Q: The target is an ATPase with chaperone activity from Betaproteobacteria: MSESQSMPVPGSFLALYEHARHGPRVPMREIIERHEFCEDLAGMMREPARALLHEMGITESDVLERCHRGLLDPGSGLSRAEADWVVRRLAELLA

The starting nanobody, numbered sequentially, is: EVQLVESGGGVVQPGGSLRLSCVASRIDIRFHTFAWYRQTPGNQRDWLATISFDGKLNYADSVKGRFTVSRDNAKNTVYLQMNSLRPEDTALYYCRDGTVDYWGQGTLVTVSS

Predicted complex (target, then binder):
Amino acid sequence: MSESQSMPVPGSFLALYEHARHGPRVPMREIIERHEFCEDLAGMMREPARALLHEMGITESDVLERCHRGLLDPGSGLSRAEADWVVRRLAELLA
Amino acid sequence: EVQLVESGGGVVQPGGSLRLSCVASRIDIRFHTFAWYRQTPGNQRDWLATISFDGKLNYADSVKGRFTVSRDNAKNTVYLQMNSLRPEDTALYYCRDGTVDYWGQGTLVTVSS
Repeated sequence: MSESQSMPVPGSFLALYEHARHGPRVPMREIIERHEFCEDLAGMMREPARALLHEMGITESDVLERCHRGLLDPGSGLSRAEADWVVRRLAELLA
Repeated sequence: EVQLVESGGGVVQPGGSLRLSCVASRIDIRFHTFAWYRQTPGNQRDWLATISFDGKLNYADSVKGRFTVSRDNAKNTVYLQMNSLRPEDTALYYCRDGTVDYWGQGTLVTVSS
């Protein structure tokens, strides 16, 4: 099966795994899977975020902050580092 | 303004069931993640359950197997079905839009004999 939408994992995402000084190594397959999930999530959040941007008195900074708080919900399935990455990616997609 | 309005709370006996509703306005819930929380006096809000934008469900251990979250996109409503209720489930229950971080005002559930 071809890897549709599969891109090299960006350095910004790989950096999330460089801080594991003494932990077990995370296989590259898992890193690729997590990146795909986070990229898809950022893409899906684009439209809800855009809808909020069109509200009077709501800045891009406020929208991104709201999205970040939501991503830190225990049920999100994201680590803090992944949530930070997703918000940064969402900001790029809104530009 | 985005608004979330919870309803369906009330008084039930131990072992009983309730279904809570969370009606959203000014957003289309279809692409949003929603969560339920509860709070007792003097404590932080405790996360209970999440229904993700893609339909994936996650539950806190304390309610797993007893509570079920669901959504009806046509009614712009999220539900929490609560079964086998216990006195320790007595709390103010909140709905939260986890995509853009809005909260409802809560609906009270009291479980007492």

A: None of these binders has been made or tested; all structures and outcomes are predictions.

Q: Is the Asn58→Leu, Thr99→Leu variant a stronger binder?

A: No, it's predicted to be much weaker, with no reliable placement on the target. In the parent, the binder's Asn58 hydrogen-bonds to the backbone of target Gly75, which leucine's side chain cannot do. Its Thr99 rests against target Met45 and Pro48, where leucine may be too bulky.

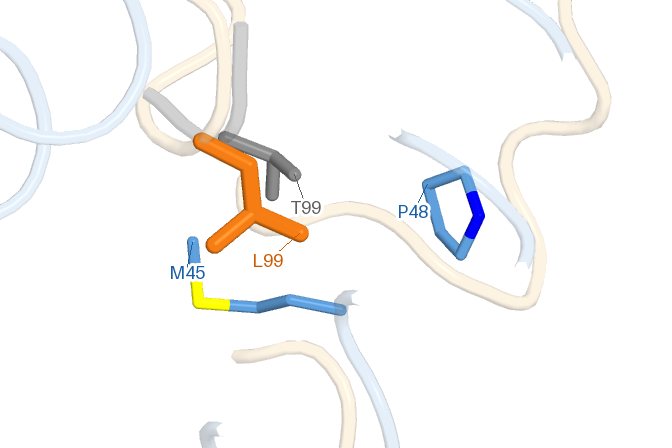
Thr99→Leu beside target Met45 and Pro48, with the old side chain gray, the new one orange and target residues blue. Each close-up shows one of several predicted models, with close polar atoms joined by dashes; a bond that most other predictions lack is treated as absent in the text.

Q: Would you expect Asn58→Ser with Thr99→Leu to help the binder engage the target?

A: No, it should badly hinder engagement. Serine can hydrogen-bond, though it may not reach target Gly75. Both designs lack a dependable bound structure and share Leu99, but both also remove Asn58, so either position could be responsible.

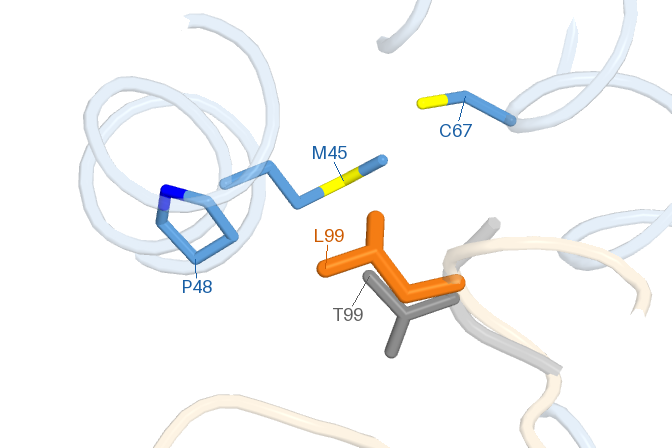
Thr99→Leu near target Met45, Pro48 and Cys67.

Q: Give me a call on Arg96→Asp, Val100→Leu and Asp101→Asn: keep, cut, or indifferent?

A: Cut; predicted binding worsens sharply. The parent's CDR3 makes salt bridges from Arg96 to target Asp73 and from Asp101 to target Arg69. These replacements reverse one charge and erase the other, plausibly explaining why no convincing complex forms. The effect of leucine, where valine met target Leu52, is unclear.

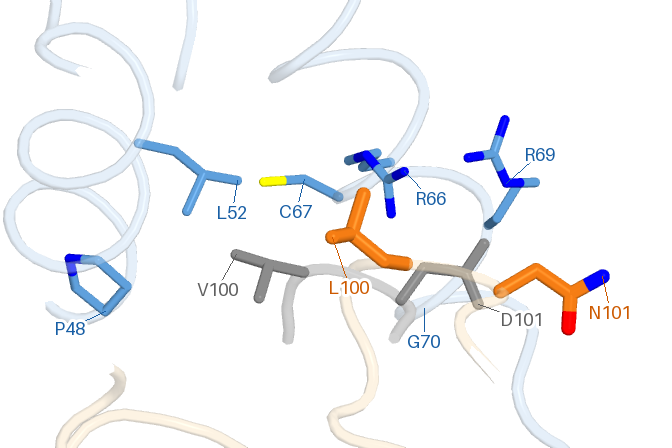
Val100→Leu and Asp101→Asn, laid onto the parent's pose, near target Leu52, Arg66 and Arg69.

Q: Would Ala35→Val, Asp101→Ser and Tyr102→Val likely compromise the binder's hold?

A: Yes, likely severely, and the modelled placement becomes uncertain. Serine cannot keep the salt bridge to target Arg69, and valine offers less surface than the tyrosine lying against target Leu52 and Arg66. The binder's Ala35 only grazes target Asp73, so enlarging it has no obvious consequence.

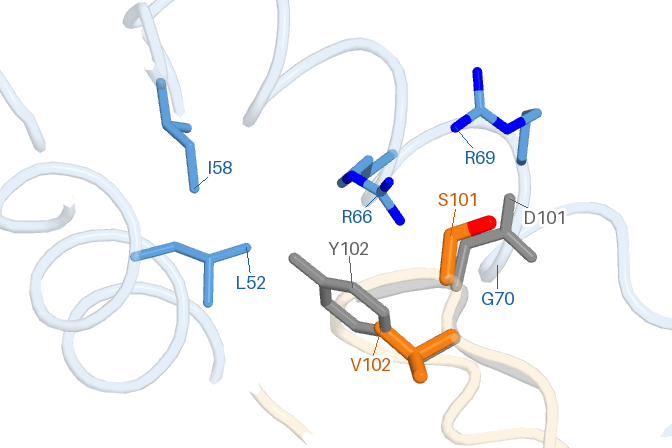
Asp101→Ser and Tyr102→Val, laid onto the parent's pose, near target Leu52, Arg66 and Arg69.

Q: Do Phe53→Arg, Gly98→Thr and Asp101→Glu reduce affinity?

A: Yes, they greatly reduce predicted affinity, leaving no trustworthy arrangement. The binder's Phe53 sits on target Leu41 and Met44, a greasy patch that may not suit a charge. Glutamate preserves the charge facing target Arg69 but lengthens its reach, while threonine adds bulk where glycine skims target Gly70 and Leu71.

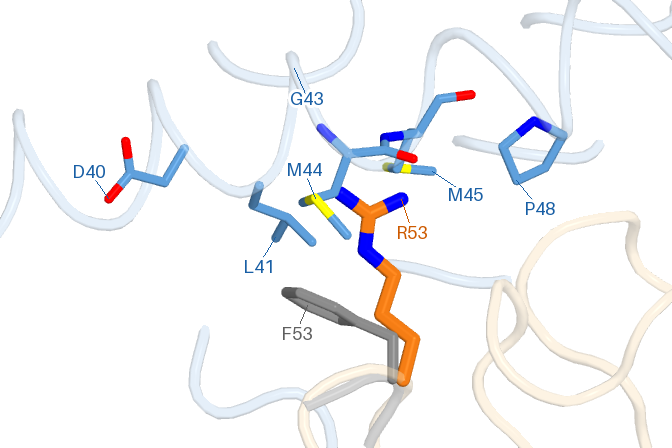
Phe53→Arg, laid onto the parent's pose, near target Leu41 and Met44.

Q: True or false: Gly98→Gln with Asp101→Trp makes a weaker binder.

A: True, it is predicted to become far weaker, with no settled position. Tryptophan puts a large, neutral ring where aspartate nestles against target Arg66 and Arg69. That could disrupt both fit and charge pairing, though glutamine may contribute too.

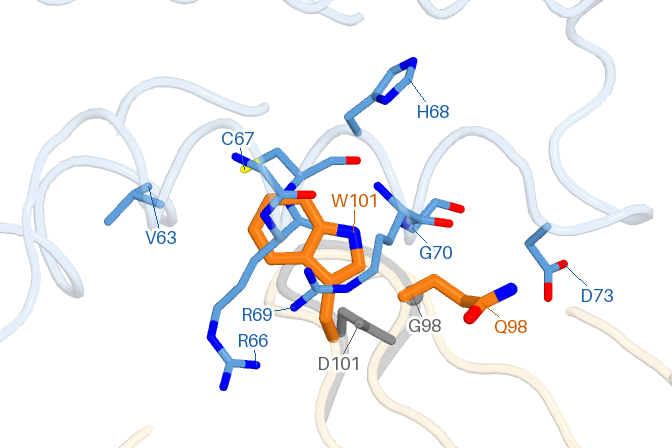
Gly98→Gln and Asp101→Trp, laid onto the parent's pose, near target Arg66, Arg69, Gly70 and Asp73.

Q: Is the His32→Tyr, Tyr102→Glu variant a stronger binder?

A: No, it's computed to be much weaker, and where it sits is unresolved. The binder's His32 leans on target Pro48, where a larger ring may not fit. Glutamate might seem a good partner for target Arg66, but it gives up the aromatic surface that also covers target Leu52.

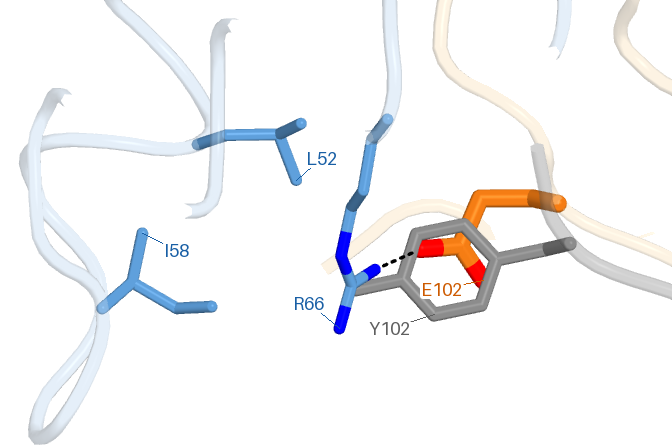
Tyr102→Glu near target Leu52, Ile58 and Arg66.

Q: Would you expect His32→Phe with Tyr102→Gln to help engagement?

A: No, it should hinder it greatly, again without a credible complex. A neutral replacement for the binder's Tyr102 also fares poorly, suggesting its ring matters. However, the ring facing target Pro48 grows again too, so the effects cannot be separated.

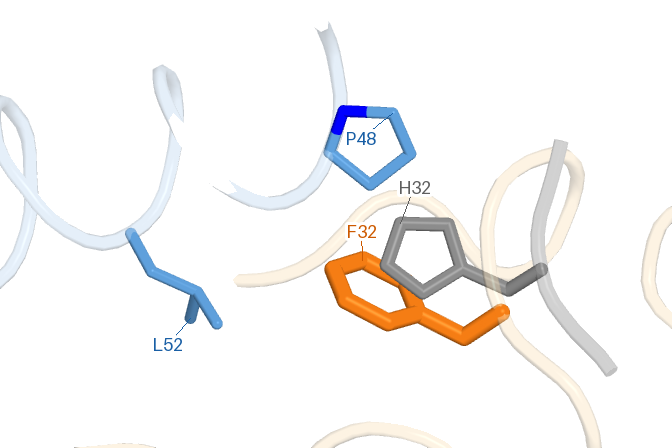
His32→Phe near target Pro48 and Leu52.

Q: Keep, cut, or indifferent on Thr50→Leu with Arg96→Leu?

A: Cut; modelled binding drops steeply and no clear placement emerges. The binder's Thr50 hydrogen-bonds to target Asp73, while its Arg96 pairs with that same acid and bonds to the backbone of target Arg69. Leucine side chains can do none of this, probably leaving the acid short of polar partners.

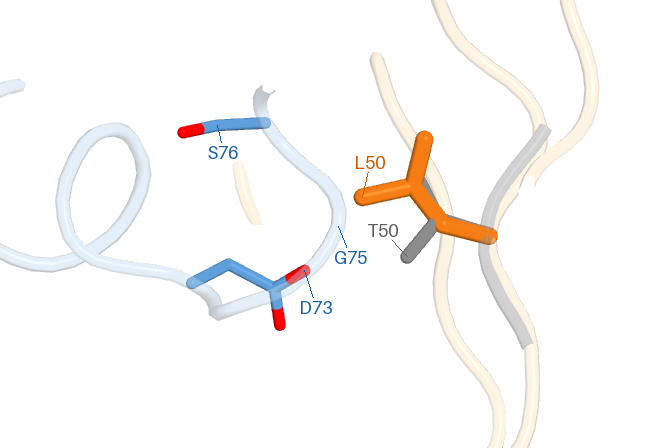
Thr50→Leu, laid onto the parent's pose, near target Asp73, Gly75 and Ser76.

Q: Would Ala35→Glu, Phe53→Asp and Gly98→Ala likely compromise the hold?

A: Yes, likely by a lot, with the bound structure left in doubt. Glutamate brings a negative charge near target Asp73, and aspartate removes the ring covering target Leu41 and Met44. Either seems costlier than alanine's added methyl. The starting design remains the parent.

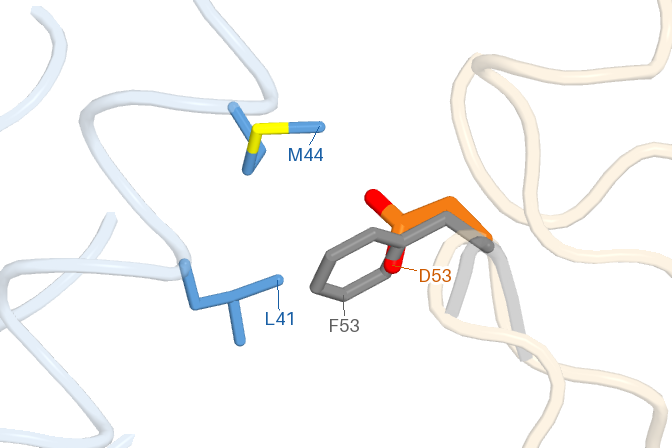
Phe53→Asp, laid onto the parent's pose, near target Leu41 and Met44.

Q: Does Phe53→Tyr with Gly98→Leu reduce affinity?

A: No, it raises predicted affinity, and this becomes the parent. Tyrosine retains the ring on target Leu41 and Met44, while leucine presses against target Asp73, which glycine did not. The binder's Phe31 also picks up target Glu47, although its Trp47 leaves target Pro74 and its Asn58 loses the bond to target Gly75. The added packing may outweigh those losses, but neither replacement is tried alone.

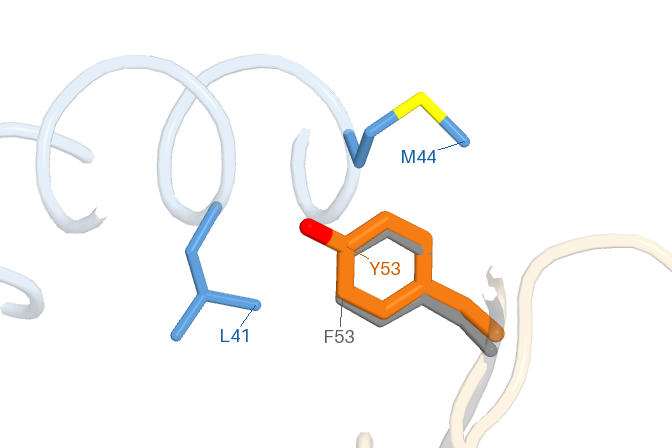
Phe53→Tyr against target Leu41 and Met44.

Q: True or false: Ser52→Tyr, Thr99→Ser and Val100→Phe make a weaker binder.

A: False, it is predicted to become stronger, and all three carry forward. The binder's Ser52 had no lasting contact, whereas tyrosine lies against target Phe37 and Ser76 and hydrogen-bonds to the latter's backbone. Phe100 keeps valine's contacts with target Pro48 and Leu52 and its backbone bond to target Arg66, then extends to target Met45, Ala49, Val63 and Cys67.

That largely hydrophobic pocket suits a ring, and the smaller Ser99, which only brushes the target, may make room for it. Elsewhere, the binder's Arg26 meets target Met56 and its Thr50 bonds to the backbone of target Gly75, while its Phe31 leaves target Glu47.

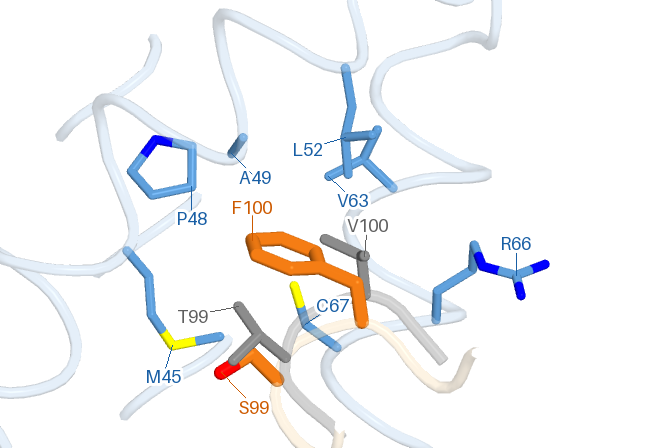
Val100→Phe and Thr99→Ser among target Met45, Pro48, Ala49, Leu52, Val63, Arg66 and Cys67.

Q: Is the Arg96→Asp, Leu98→Met variant a stronger binder?

A: No, it's expected to be far weaker, and cannot be placed reliably. Aspartate again swaps the salt bridge to target Asp73 for probable repulsion. That seems the likelier cause, though flexible methionine may fit less snugly than the parent's Leu98, which now lies along target Gly70, Asp73, Gly75 and Ser76.

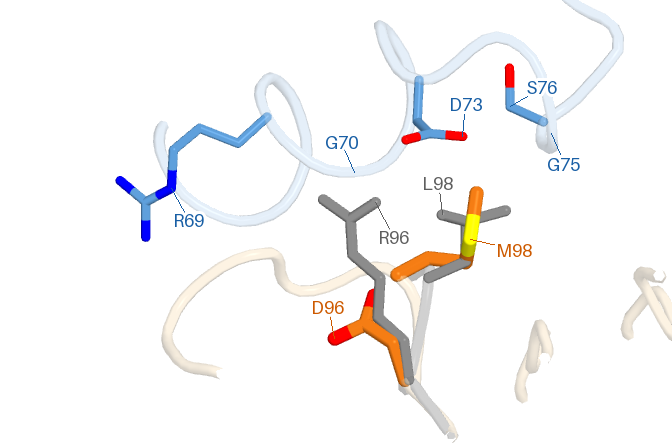
Arg96→Asp and Leu98→Met, laid onto the parent's pose, near target Gly70, Asp73, Gly75 and Ser76.

Q: Would you expect Arg26→Ile, His32→Tyr and Thr50→Lys to help engagement?

A: No, they should hinder it considerably, leaving the complex ill-defined. In the parent, these residues respectively touch target Met56, touch target Pro48 and bond to the backbone of target Gly75. Lysine may be too long for threonine's place, and tyrosine may crowd the proline, but the contacts don't single out a cause.

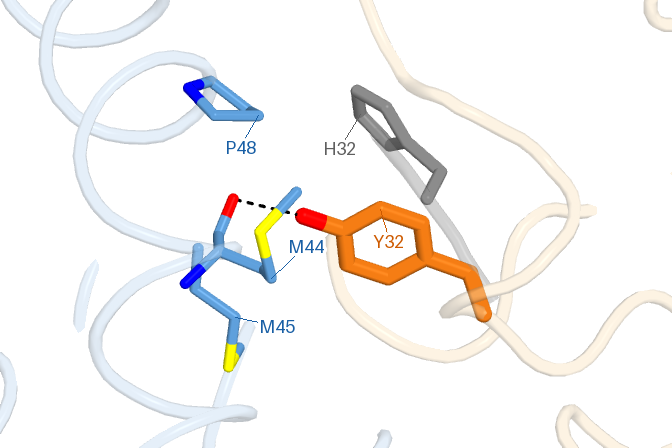
His32→Tyr near target Met44, Met45 and Pro48.

Q: What's your call on Phe31→Leu with Thr33→Leu?

A: Keep; predicted binding improves, making this the parent. The binder's Leu31 stays on target Pro48 but gives up phenylalanine's contact with target Met44. Its Leu33 reaches target Leu41, where threonine had no steady partner, and its Tyr53 gains target Asp40. Covering more of the hydrophobic patch plausibly helps, though the credit belongs to the pair.

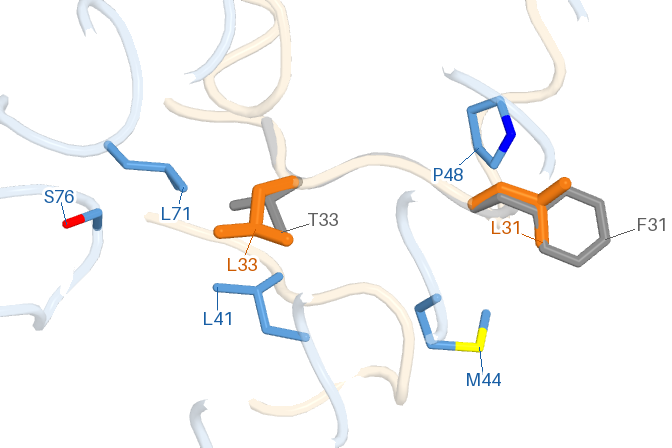
Phe31→Leu and Thr33→Leu near target Leu41, Met44 and Pro48.

Q: Would Tyr52→Ala with Ser99→Phe likely compromise the hold?

A: Yes, the modelled hold weakens greatly. Alanine loses tyrosine's contacts with target Phe37 and Ser76, hydrogen bond included. Phe99 does settle against target Leu41 and Met45, but the binder's Leu33, Tyr53 and Leu98 lose target Leu41, Asp40 and Ser76 respectively. The new ring may displace its neighbours, or removing tyrosine may loosen that whole side.

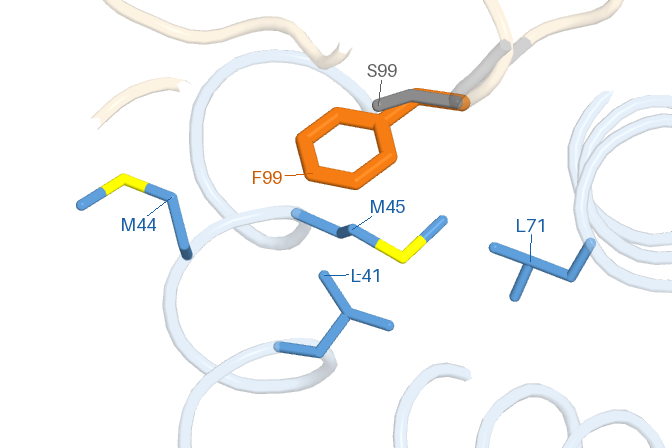
Ser99→Phe near target Leu41, Met44, Met45 and Leu71.

Q: Which design comes out best overall?

A: The one carrying Phe31→Leu, Thr33→Leu, Ser52→Tyr, Phe53→Tyr, Gly98→Leu, Thr99→Ser and Val100→Phe. It is predicted to bind far better than the start, with a confidently modelled interface.

Its sequence is: EVQLVESGGGVVQPGGSLRLSCVASRIDIRLHLFAWYRQTPGNQRDWLATIYYDGKLNYADSVKGRFTVSRDNAKNTVYLQMNSLRPEDTALYYCRDLSFDYWGQGTLVTVSS

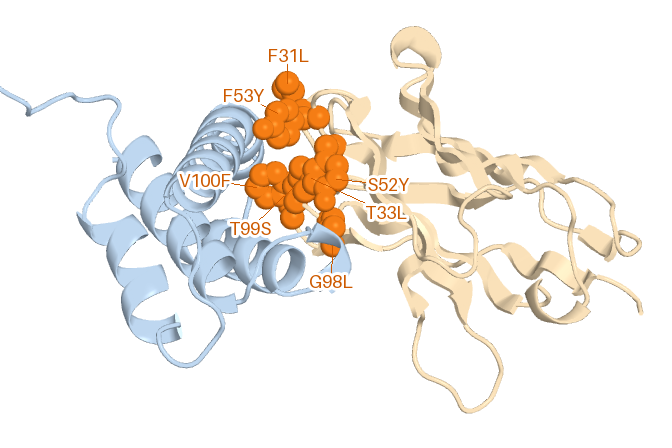
The final complex, with the target pale blue, the binder pale orange and side chains that differ from the start as orange spheres.

Q: What does this target want from a binder?

A: The predictions favor broad hydrophobic coverage of its helices. That means phenylalanine at binder position 100, in the pocket around target Met45, Leu52 and Val63, and aromatic rings at binder positions 52, 53 and 102, against target Phe37, Leu41 and Leu52 respectively. Leucines suit binder positions 31, 33 and 98, with His32 retained beside target Pro48.

They also favor keeping the polar anchors: binder Arg96 and Tyr37 on target Asp73, binder Asp101 on target Arg69, and binder Thr50 on the backbone of target Gly75. Designs that replace Arg96, Asp101, Thr50, His32 or Tyr102, put a charge at binder position 53, or enlarge binder position 99 all fare much worse. Because replacements always come in combination, these are patterns to avoid rather than proven individual effects.